# Side-chain substitutions in a nanobody against a transcriptional regulator

The site on this transcriptional regulator posed a problem of mixed chemistry. Its helices presented isoleucine, leucine and phenylalanine side chains among lysines, while nearby loops carried acidic residues. A binder had to cover the nonpolar surface and also accommodate charges of both signs.

Target sequence: MSENRVTAAFEAAREKFDSFATVCGILDISNAYAYHVMKEGEMSLPCALKMEIILEGDITWRELCPRQAAKIDVVKERMTIAL

Starting nanobody (VHH): QVQLVESGGGLVQAGGSLRLSCAASGRTFSIILMGWFRQAPGKEREFVAAILWNSGSTYYADSVKGRFTISRDNAKNTVYLQMNSLKPEDTAVYYCAALSLNLGGSGPPGKFYWGQGTQVTVSS

Folding the sequences together gives this model.
Amino acid sequence: MSENRVTAAFEAAREKFDSFATVCGILDISNAYAYHVMKEGEMSLPCALKMEIILEGDITWRELCPRQAAKIDVVKERMTIAL
Amino acid sequence: QVQLVESGGGLVQAGGSLRLSCAASGRTFSIILMGWFRQAPGKEREFVAAILWNSGSTYYADSVKGRFTISRDNAKNTVYLQMNSLKPEDTAVYYCAALSLNLGGSGPPGKFYWGQGTQVTVSS
């Protein structure tokens, strides 16, 4: 398992909630989706926000969806320049 | 803000039963999960049980499966932990927890709330 932040978050959540099945239930995702996002290193923004909250801020949503965060930052920069 | 108040702890002999209660108050409309954790002296806090608000799905730590039951009273914003077949290793402070999530509304996006804890002591 590579050392991406999504994998680290699922490991931390599993330790907090005793099992992977419980973590997936709380996040309202399938096991297949969980494995997919751990492999890709990117989860959906709603899922990333849920994970940050259940980990009490130990891993942030930006770390869990870095491609979405980068897109958001580009949009914000363009809006700031236009102002 | 959510406040959580636990009750129902106490001293019980091994093999006995206890029922814990946790009442939630405040901004309870954003709660998506309530549950129980416990912490024995000299140990890390560990998960016990949780119930999801919308589906009613329940989750248990392996150490309590078959002995503990979590339930919810919808009208009272209260969760219960029925603890049967208690063992000395169940001795701990039991903390109620609630997960609040507000992804589309105004205000904070969410938080994990903790109660003050209630002592459960199981004597052999």

Residues were numbered sequentially along each chain, without an antibody numbering scheme. All structures were predicted, and every outcome reflects a computed assessment of the interface, with nothing measured. Each variant was built on and compared with the working design, the best one up to that point.

In the starting model, the nanobody met the target with both its binding loops (CDRs) and its framework. CDR3 lay against the target's P46, L49, K50, I53 and I54, while CDR1 and CDR2 covered T22, G25 and I26. Framework residues F37 and F47 of the binder both packed against the target's F17.

Variant 1. The first substitution was S to N at position 100 in CDR3, where serine only grazed the target's I53. The ranking was essentially unchanged, and serine was retained. Asparagine made the same marginal contact, so its amide apparently had little to offer the interface.

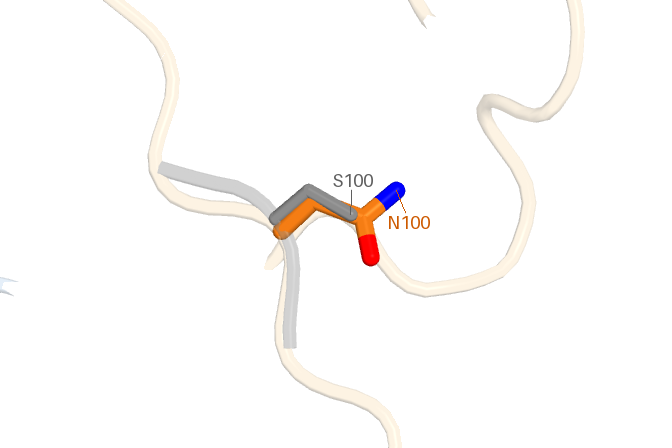
S to N at position 100, with no target residue near enough to draw; close-ups show the old side chain in gray, the new one in orange and target residues in blue. Only one of the repeated predictions is pictured each time, with dashes for its possible hydrogen bonds; the discussion ignores those that don't recur across predictions.

Variant 2. In CDR1, L to F at position 33 replaced a leucine that rested on the target's I26. The variant ranked higher and became the working design. Phenylalanine now packed against the target's F17, and the binder's L52 gained contact with the target's G25. Contact between the two aromatic rings may have helped, though the neighboring adjustment could also have contributed.

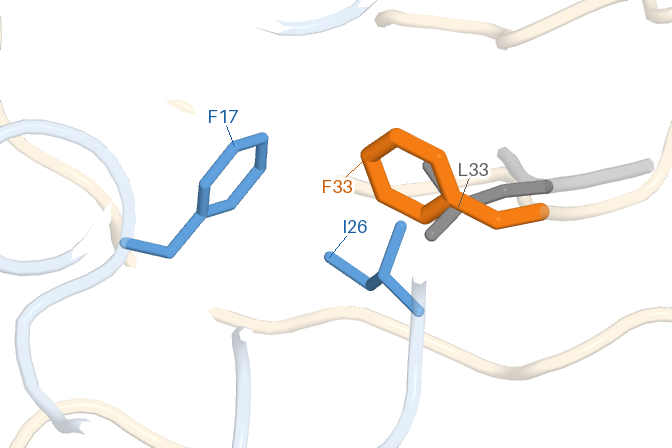
L to F at position 33, with target residues F17 and I26.

Variant 3. The CDR3 leucine lying on the target's I53 and I54 was changed, L to M at position 99. Predicted affinity rose, and methionine was carried forward. It kept both isoleucine contacts and added the target's K50. Its longer, unbranched side chain probably reached the hydrocarbon stem of that lysine while still covering the nonpolar patch.

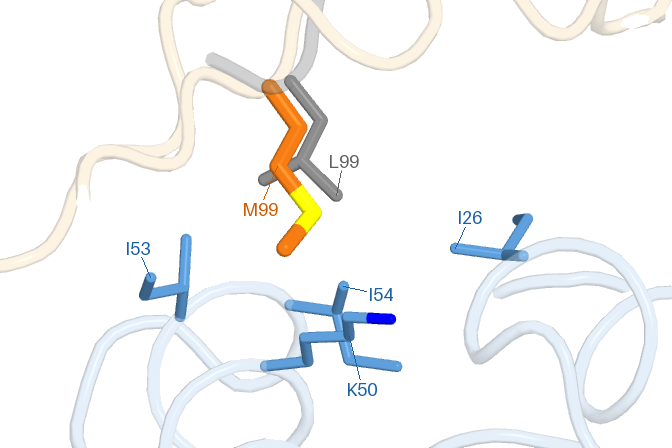
L to M at position 99, with target residues I26, K50, I53 and I54.

Variant 4. Y to L at position 59 exchanged a CDR2 tyrosine that lay over the target's T22 and G25. This variant ranked far lower and was discarded. No reliable binding arrangement was predicted. Glycine leaves a shallow spot on a helix, which a flat ring may cover better than a branched side chain can.

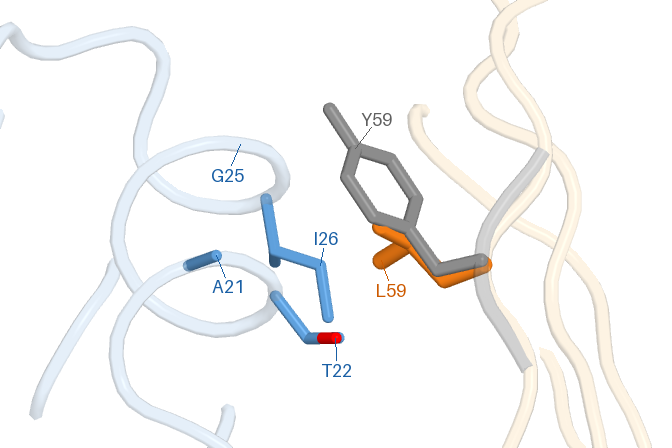
Y to L at position 59, overlaid on the earlier pose, with target residues A21, T22, G25 and I26.

Variant 5. F to L at position 33 restored the original residue, replacing a ring that by then touched both F17 and I26 of the target. Predicted affinity held about level, and F33 stayed in the working design. Leucine contacted only I26. With M99 present, the extra F17 contact seemed to matter little, so the advantage seen in variant 2 was either dependent on context or less secure than it first appeared.

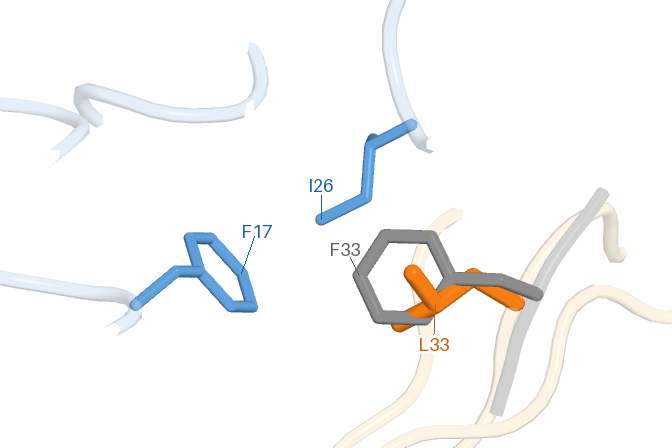
F to L at position 33, with target residues F17 and I26.

Variant 6. The CDR3 phenylalanine spanning the target's K16, F17, I53 and E56 was changed, F to I at position 112. The variant ranked lower and was not kept. Isoleucine touched only the target's I53 and I54, and the binder's F37 lost its contact with K16. The smaller side chain seemed unable to bridge the two helical segments as the ring had.

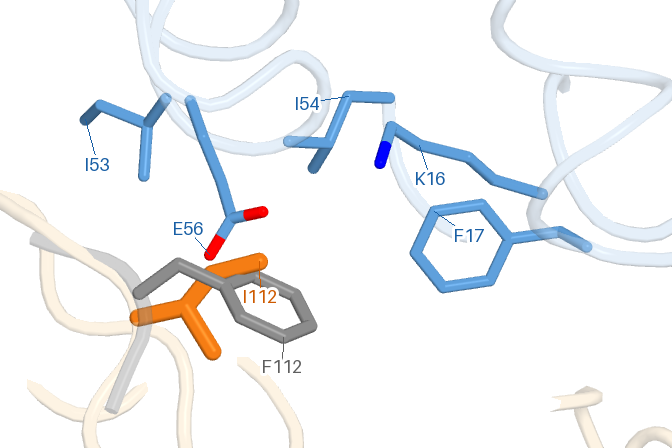
F to I at position 112, with target residues K16, F17, I53, I54 and E56.

Variant 7. In CDR2, L to Y at position 52 replaced a leucine packed against the target's I26. Predicted affinity fell sharply, and leucine remained. Tyrosine still touched I26, so the contacts did not explain the loss. A broad, rigid ring may simply have fitted this edge of the site poorly.

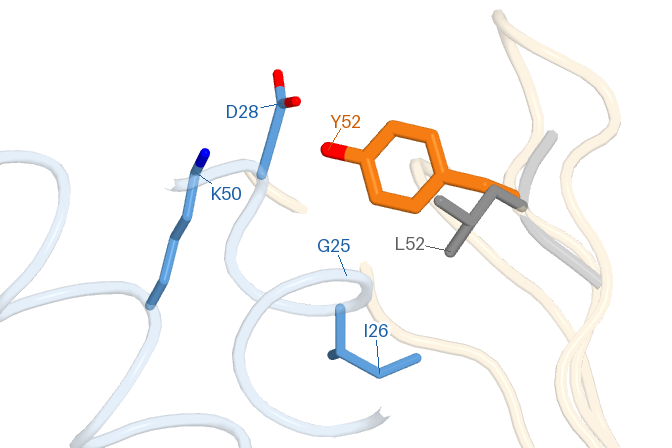
L to Y at position 52, with target residues G25, I26, D28 and K50.

Variant 8. S to F at position 100 put an aromatic ring in place of the serine that skimmed the target's I53. The result ranked lower, and serine was again retained. Phenylalanine hardly reached I53 either, leaving no clear explanation in the contacts. An exposed ring might have disturbed the loop without burying any useful surface.

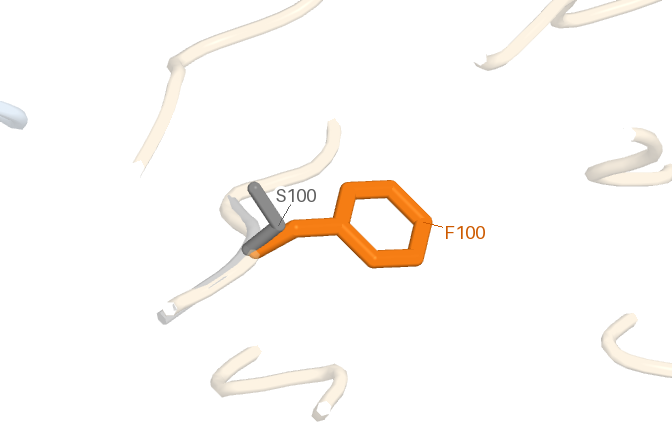
S to F at position 100, with no target residue close enough to be shown.

Variant 9. L to D at position 52 introduced a negative charge where leucine met the target's I26. The variant ranked far below the working design and was set aside. The complex could not be modelled with confidence. A short carboxylate would offer little to the isoleucine and could be repelled by the target's nearby D28.

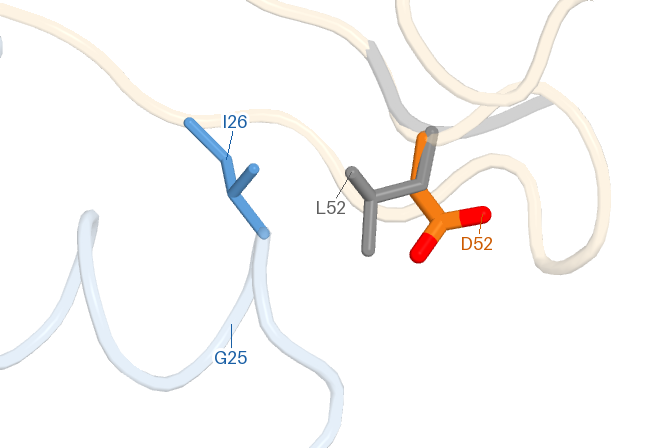
L to D at position 52, overlaid on the earlier pose, with target residues G25 and I26.

Variant 10. A CDR3 glycine in faint contact with the target's I53 was changed, G to L at position 110. Predicted affinity fell steeply, so glycine was kept. The prediction yielded no dependable pose. Leucine may have crowded the target helix, or the loop may have needed a backbone conformation that glycine adopts more easily.

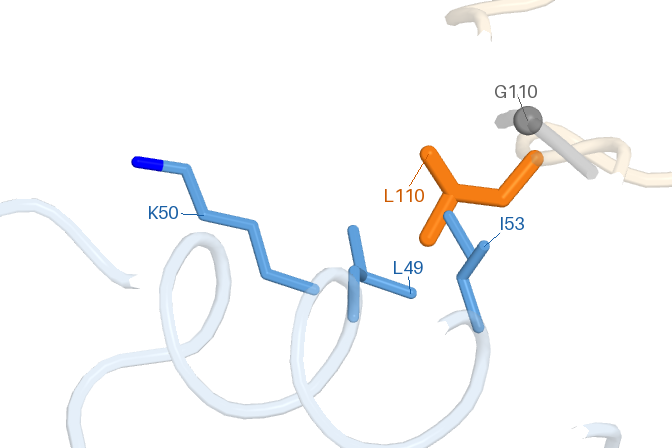
G to L at position 110, overlaid on the earlier pose, with target residues L49, K50 and I53.

Variant 11. L to Q at position 101 replaced the CDR3 leucine that leaned on the target's K50. This variant ranked much lower and was dropped. Its placement on the target was uncertain. Lysine has a long nonpolar stem beneath its charge, and leucine probably covered that stem better than a polar amide could.

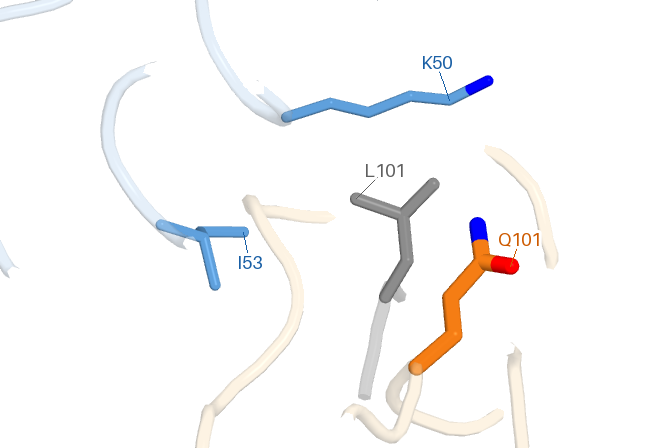
L to Q at position 101, overlaid on the earlier pose, with target residues K50 and I53.

Variant 12. L to D at position 101 exchanged the same leucine, beside the target's K50, for an acid. There was a large fall in predicted affinity, and L101 was retained. Again no trustworthy complex emerged. Although aspartate could in principle pair with lysine, both substitutions at this position suggested that nonpolar packing was the more valuable interaction.

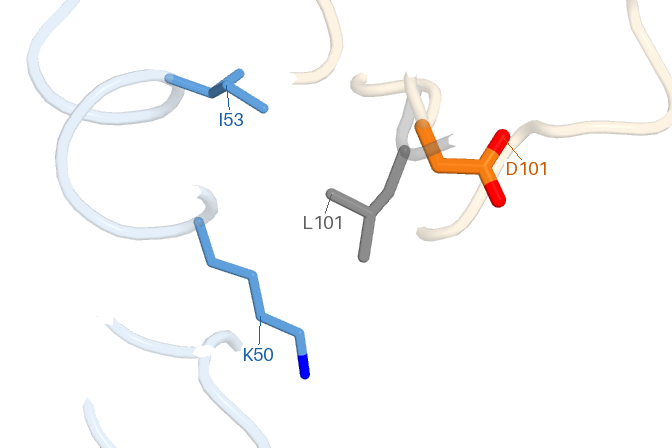
L to D at position 101, overlaid on the earlier pose, with target residues K50 and I53.

Variant 13. F to Q at position 112 placed a flexible polar side chain where the ring met the target's K16, F17, I53 and E56. It ranked far lower and was not adopted. Glutamine formed a hydrogen bond to K16, but the ring's packing was gone and the nanobody shifted on the target. One polar contact apparently could not replace that broad nonpolar surface.

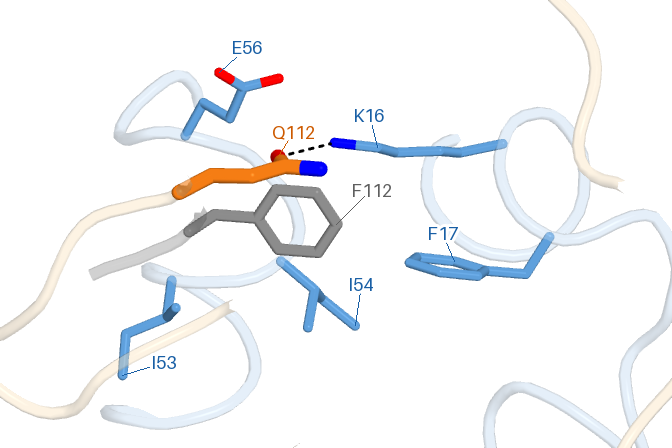
F to Q at position 112, with target residues K16, F17, I53, I54 and E56.

Variant 14. L to K at position 52 introduced a positive charge in place of the leucine on the target's I26. Predicted affinity rose, and this variant became the working design. Lysine gave up the I26 contact but formed a salt bridge with the target's D28 and a hydrogen bond to the backbone of G25. Its length, flexibility and charge probably let it reach polar partners that leucine and tyrosine had left unused and that aspartate could not complement.

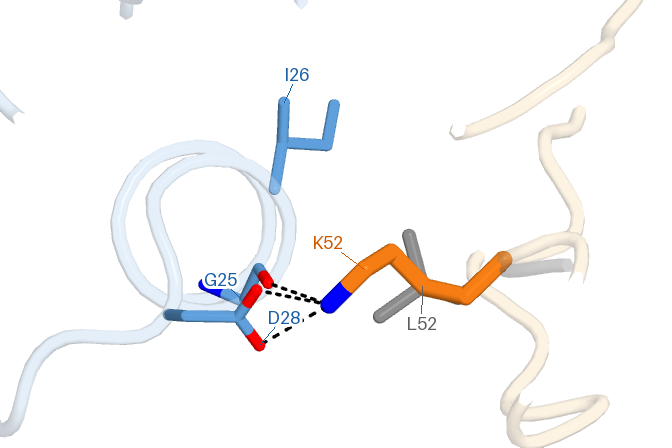
L to K at position 52, with target residues G25, I26 and D28.

Variant 15. F to Y at position 112 added a hydroxyl to the ring lying among the target's K16, F17, I53 and E56. The variant ranked much lower, and phenylalanine stayed. Tyrosine preserved all those contacts and added I54, while the binder's F47 lost touch with the target's D18. These modest differences did not readily account for so large a drop. The hydroxyl may have been buried without a partner, or may have nudged the interface out of register.

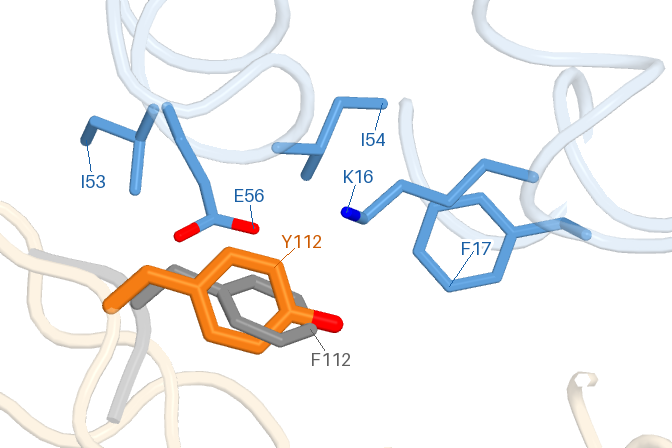
F to Y at position 112, with target residues K16, F17, I53, I54 and E56.

Variant 16. M to Q at position 99 replaced the methionine covering the target's K50, I53 and I54. Predicted affinity fell a long way, and methionine was kept. The model did not settle on a credible pose. Glutamine is similar in length, so its polarity was the likely problem: isoleucine side chains cannot replace the hydrogen bonds that an amide loses on leaving water.

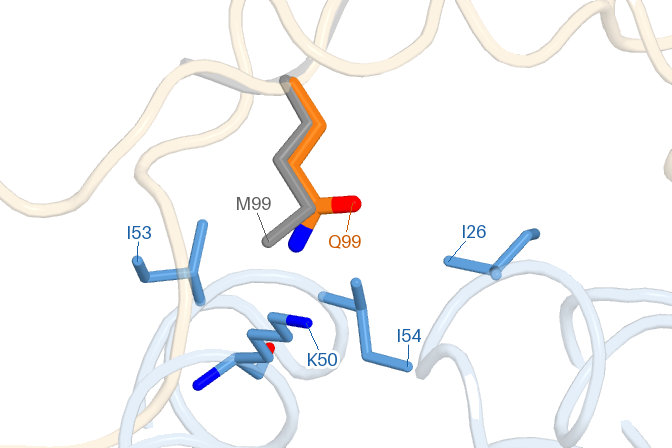
M to Q at position 99, overlaid on the earlier pose, with target residues I26, K50, I53 and I54.

Variant 17. F to W at position 112 enlarged the ring that contacted the target's K16, F17, I53 and E56. This variant ranked far lower and was left behind. Tryptophan packed against F17, I53, I54 and E56 and hydrogen-bonded to the backbone of I53, but no longer touched K16. Elsewhere, the binder's F37 lost the target's K16, F47 lost D18, and W114 lost its hydrogen bond to E56. The larger ring seemed to make its own contacts at the framework's expense.

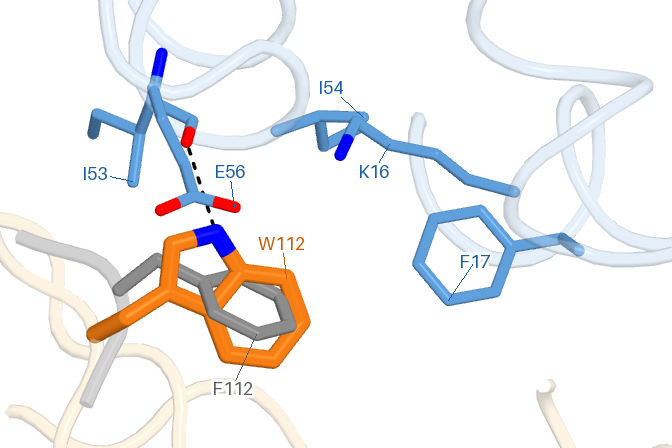
F to W at position 112, with target residues K16, F17, I53, I54 and E56.

Variant 18. Y to D at position 59 put a small acid where tyrosine covered the target's T22 and G25. Predicted affinity fell markedly, and tyrosine was retained. No well-defined complex was obtained. As with leucine at this position, loss of the flat ring was a plausible cause, perhaps compounded by the cost of burying a charge.

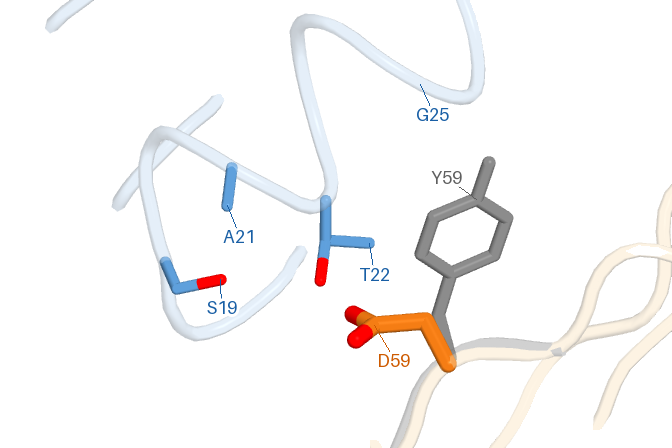
Y to D at position 59, overlaid on the earlier pose, with target residues S19, A21, T22 and G25.

Variant 19. Y to I at position 59 set a branched nonpolar residue in place of the tyrosine on the target's T22 and G25. It ranked far lower and was not carried forward. Isoleucine touched T22, G25 and I26, while the binder's W114 gained contact with the target's K16 and F47 lost D18. The contacts alone did not explain the drop. Together, the substitutions here suggested that tyrosine's shape, or possibly its hydroxyl, mattered more than general hydrophobicity.

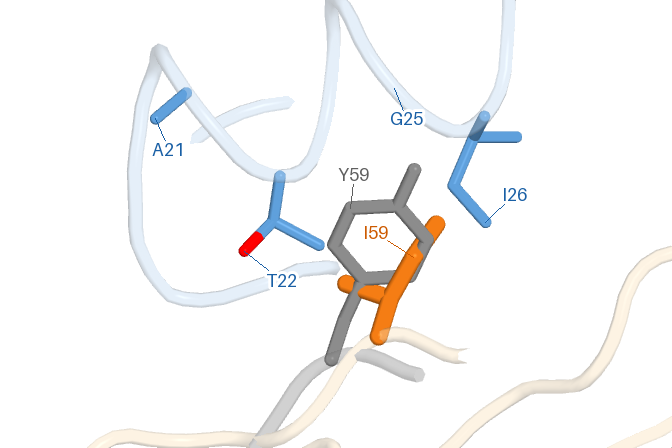
Y to I at position 59, with target residues A21, T22, G25 and I26.

The best design overall was variant 14, which combined L to F at position 33, L to M at position 99 and L to K at position 52. It ranked far higher than the starting nanobody and had a confidently predicted interface.

Final sequence: QVQLVESGGGLVQAGGSLRLSCAASGRTFSIIFMGWFRQAPGKEREFVAAIKWNSGSTYYADSVKGRFTISRDNAKNTVYLQMNSLKPEDTAVYYCAAMSLNLGGSGPPGKFYWGQGTQVTVSS

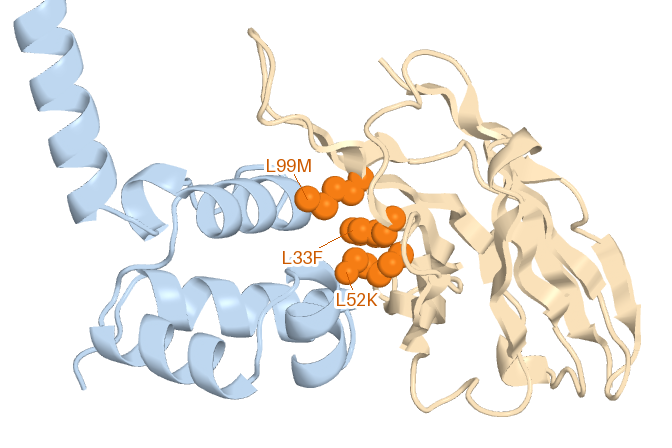
The whole final complex, with the target in pale blue, the binder in pale orange and the side chains that differ from the start as orange spheres.

The predictions favored a closely fitted nonpolar center with a complementary charge at its edge. In CDR3, they preferred methionine at position 99 over the target's K50, I53 and I54, leucine at 101 against K50, and phenylalanine at 112 between F17 and I53. In CDR2, they favored tyrosine at 59 across the target's T22 and G25, and lysine at 52 reaching D28 and the G25 backbone. Position 33 accepted phenylalanine or leucine, with uncertain advantage to the ring. The binder's F37, F47, A61, D62, L103 and W114 also contacted the target but were never varied, so their preferences remained unknown, including whether D62 was penalized for lying near the like-charged D18 of the target.

The substitutions to avoid, by these predictions, were polar residues at binder positions 99 and 101, aspartate or tyrosine at 52, aliphatic or acidic residues at 59, and bulky side chains at 100 and 110. At 112, smaller, larger and more polar replacements all ranked below phenylalanine, even when they made new contacts.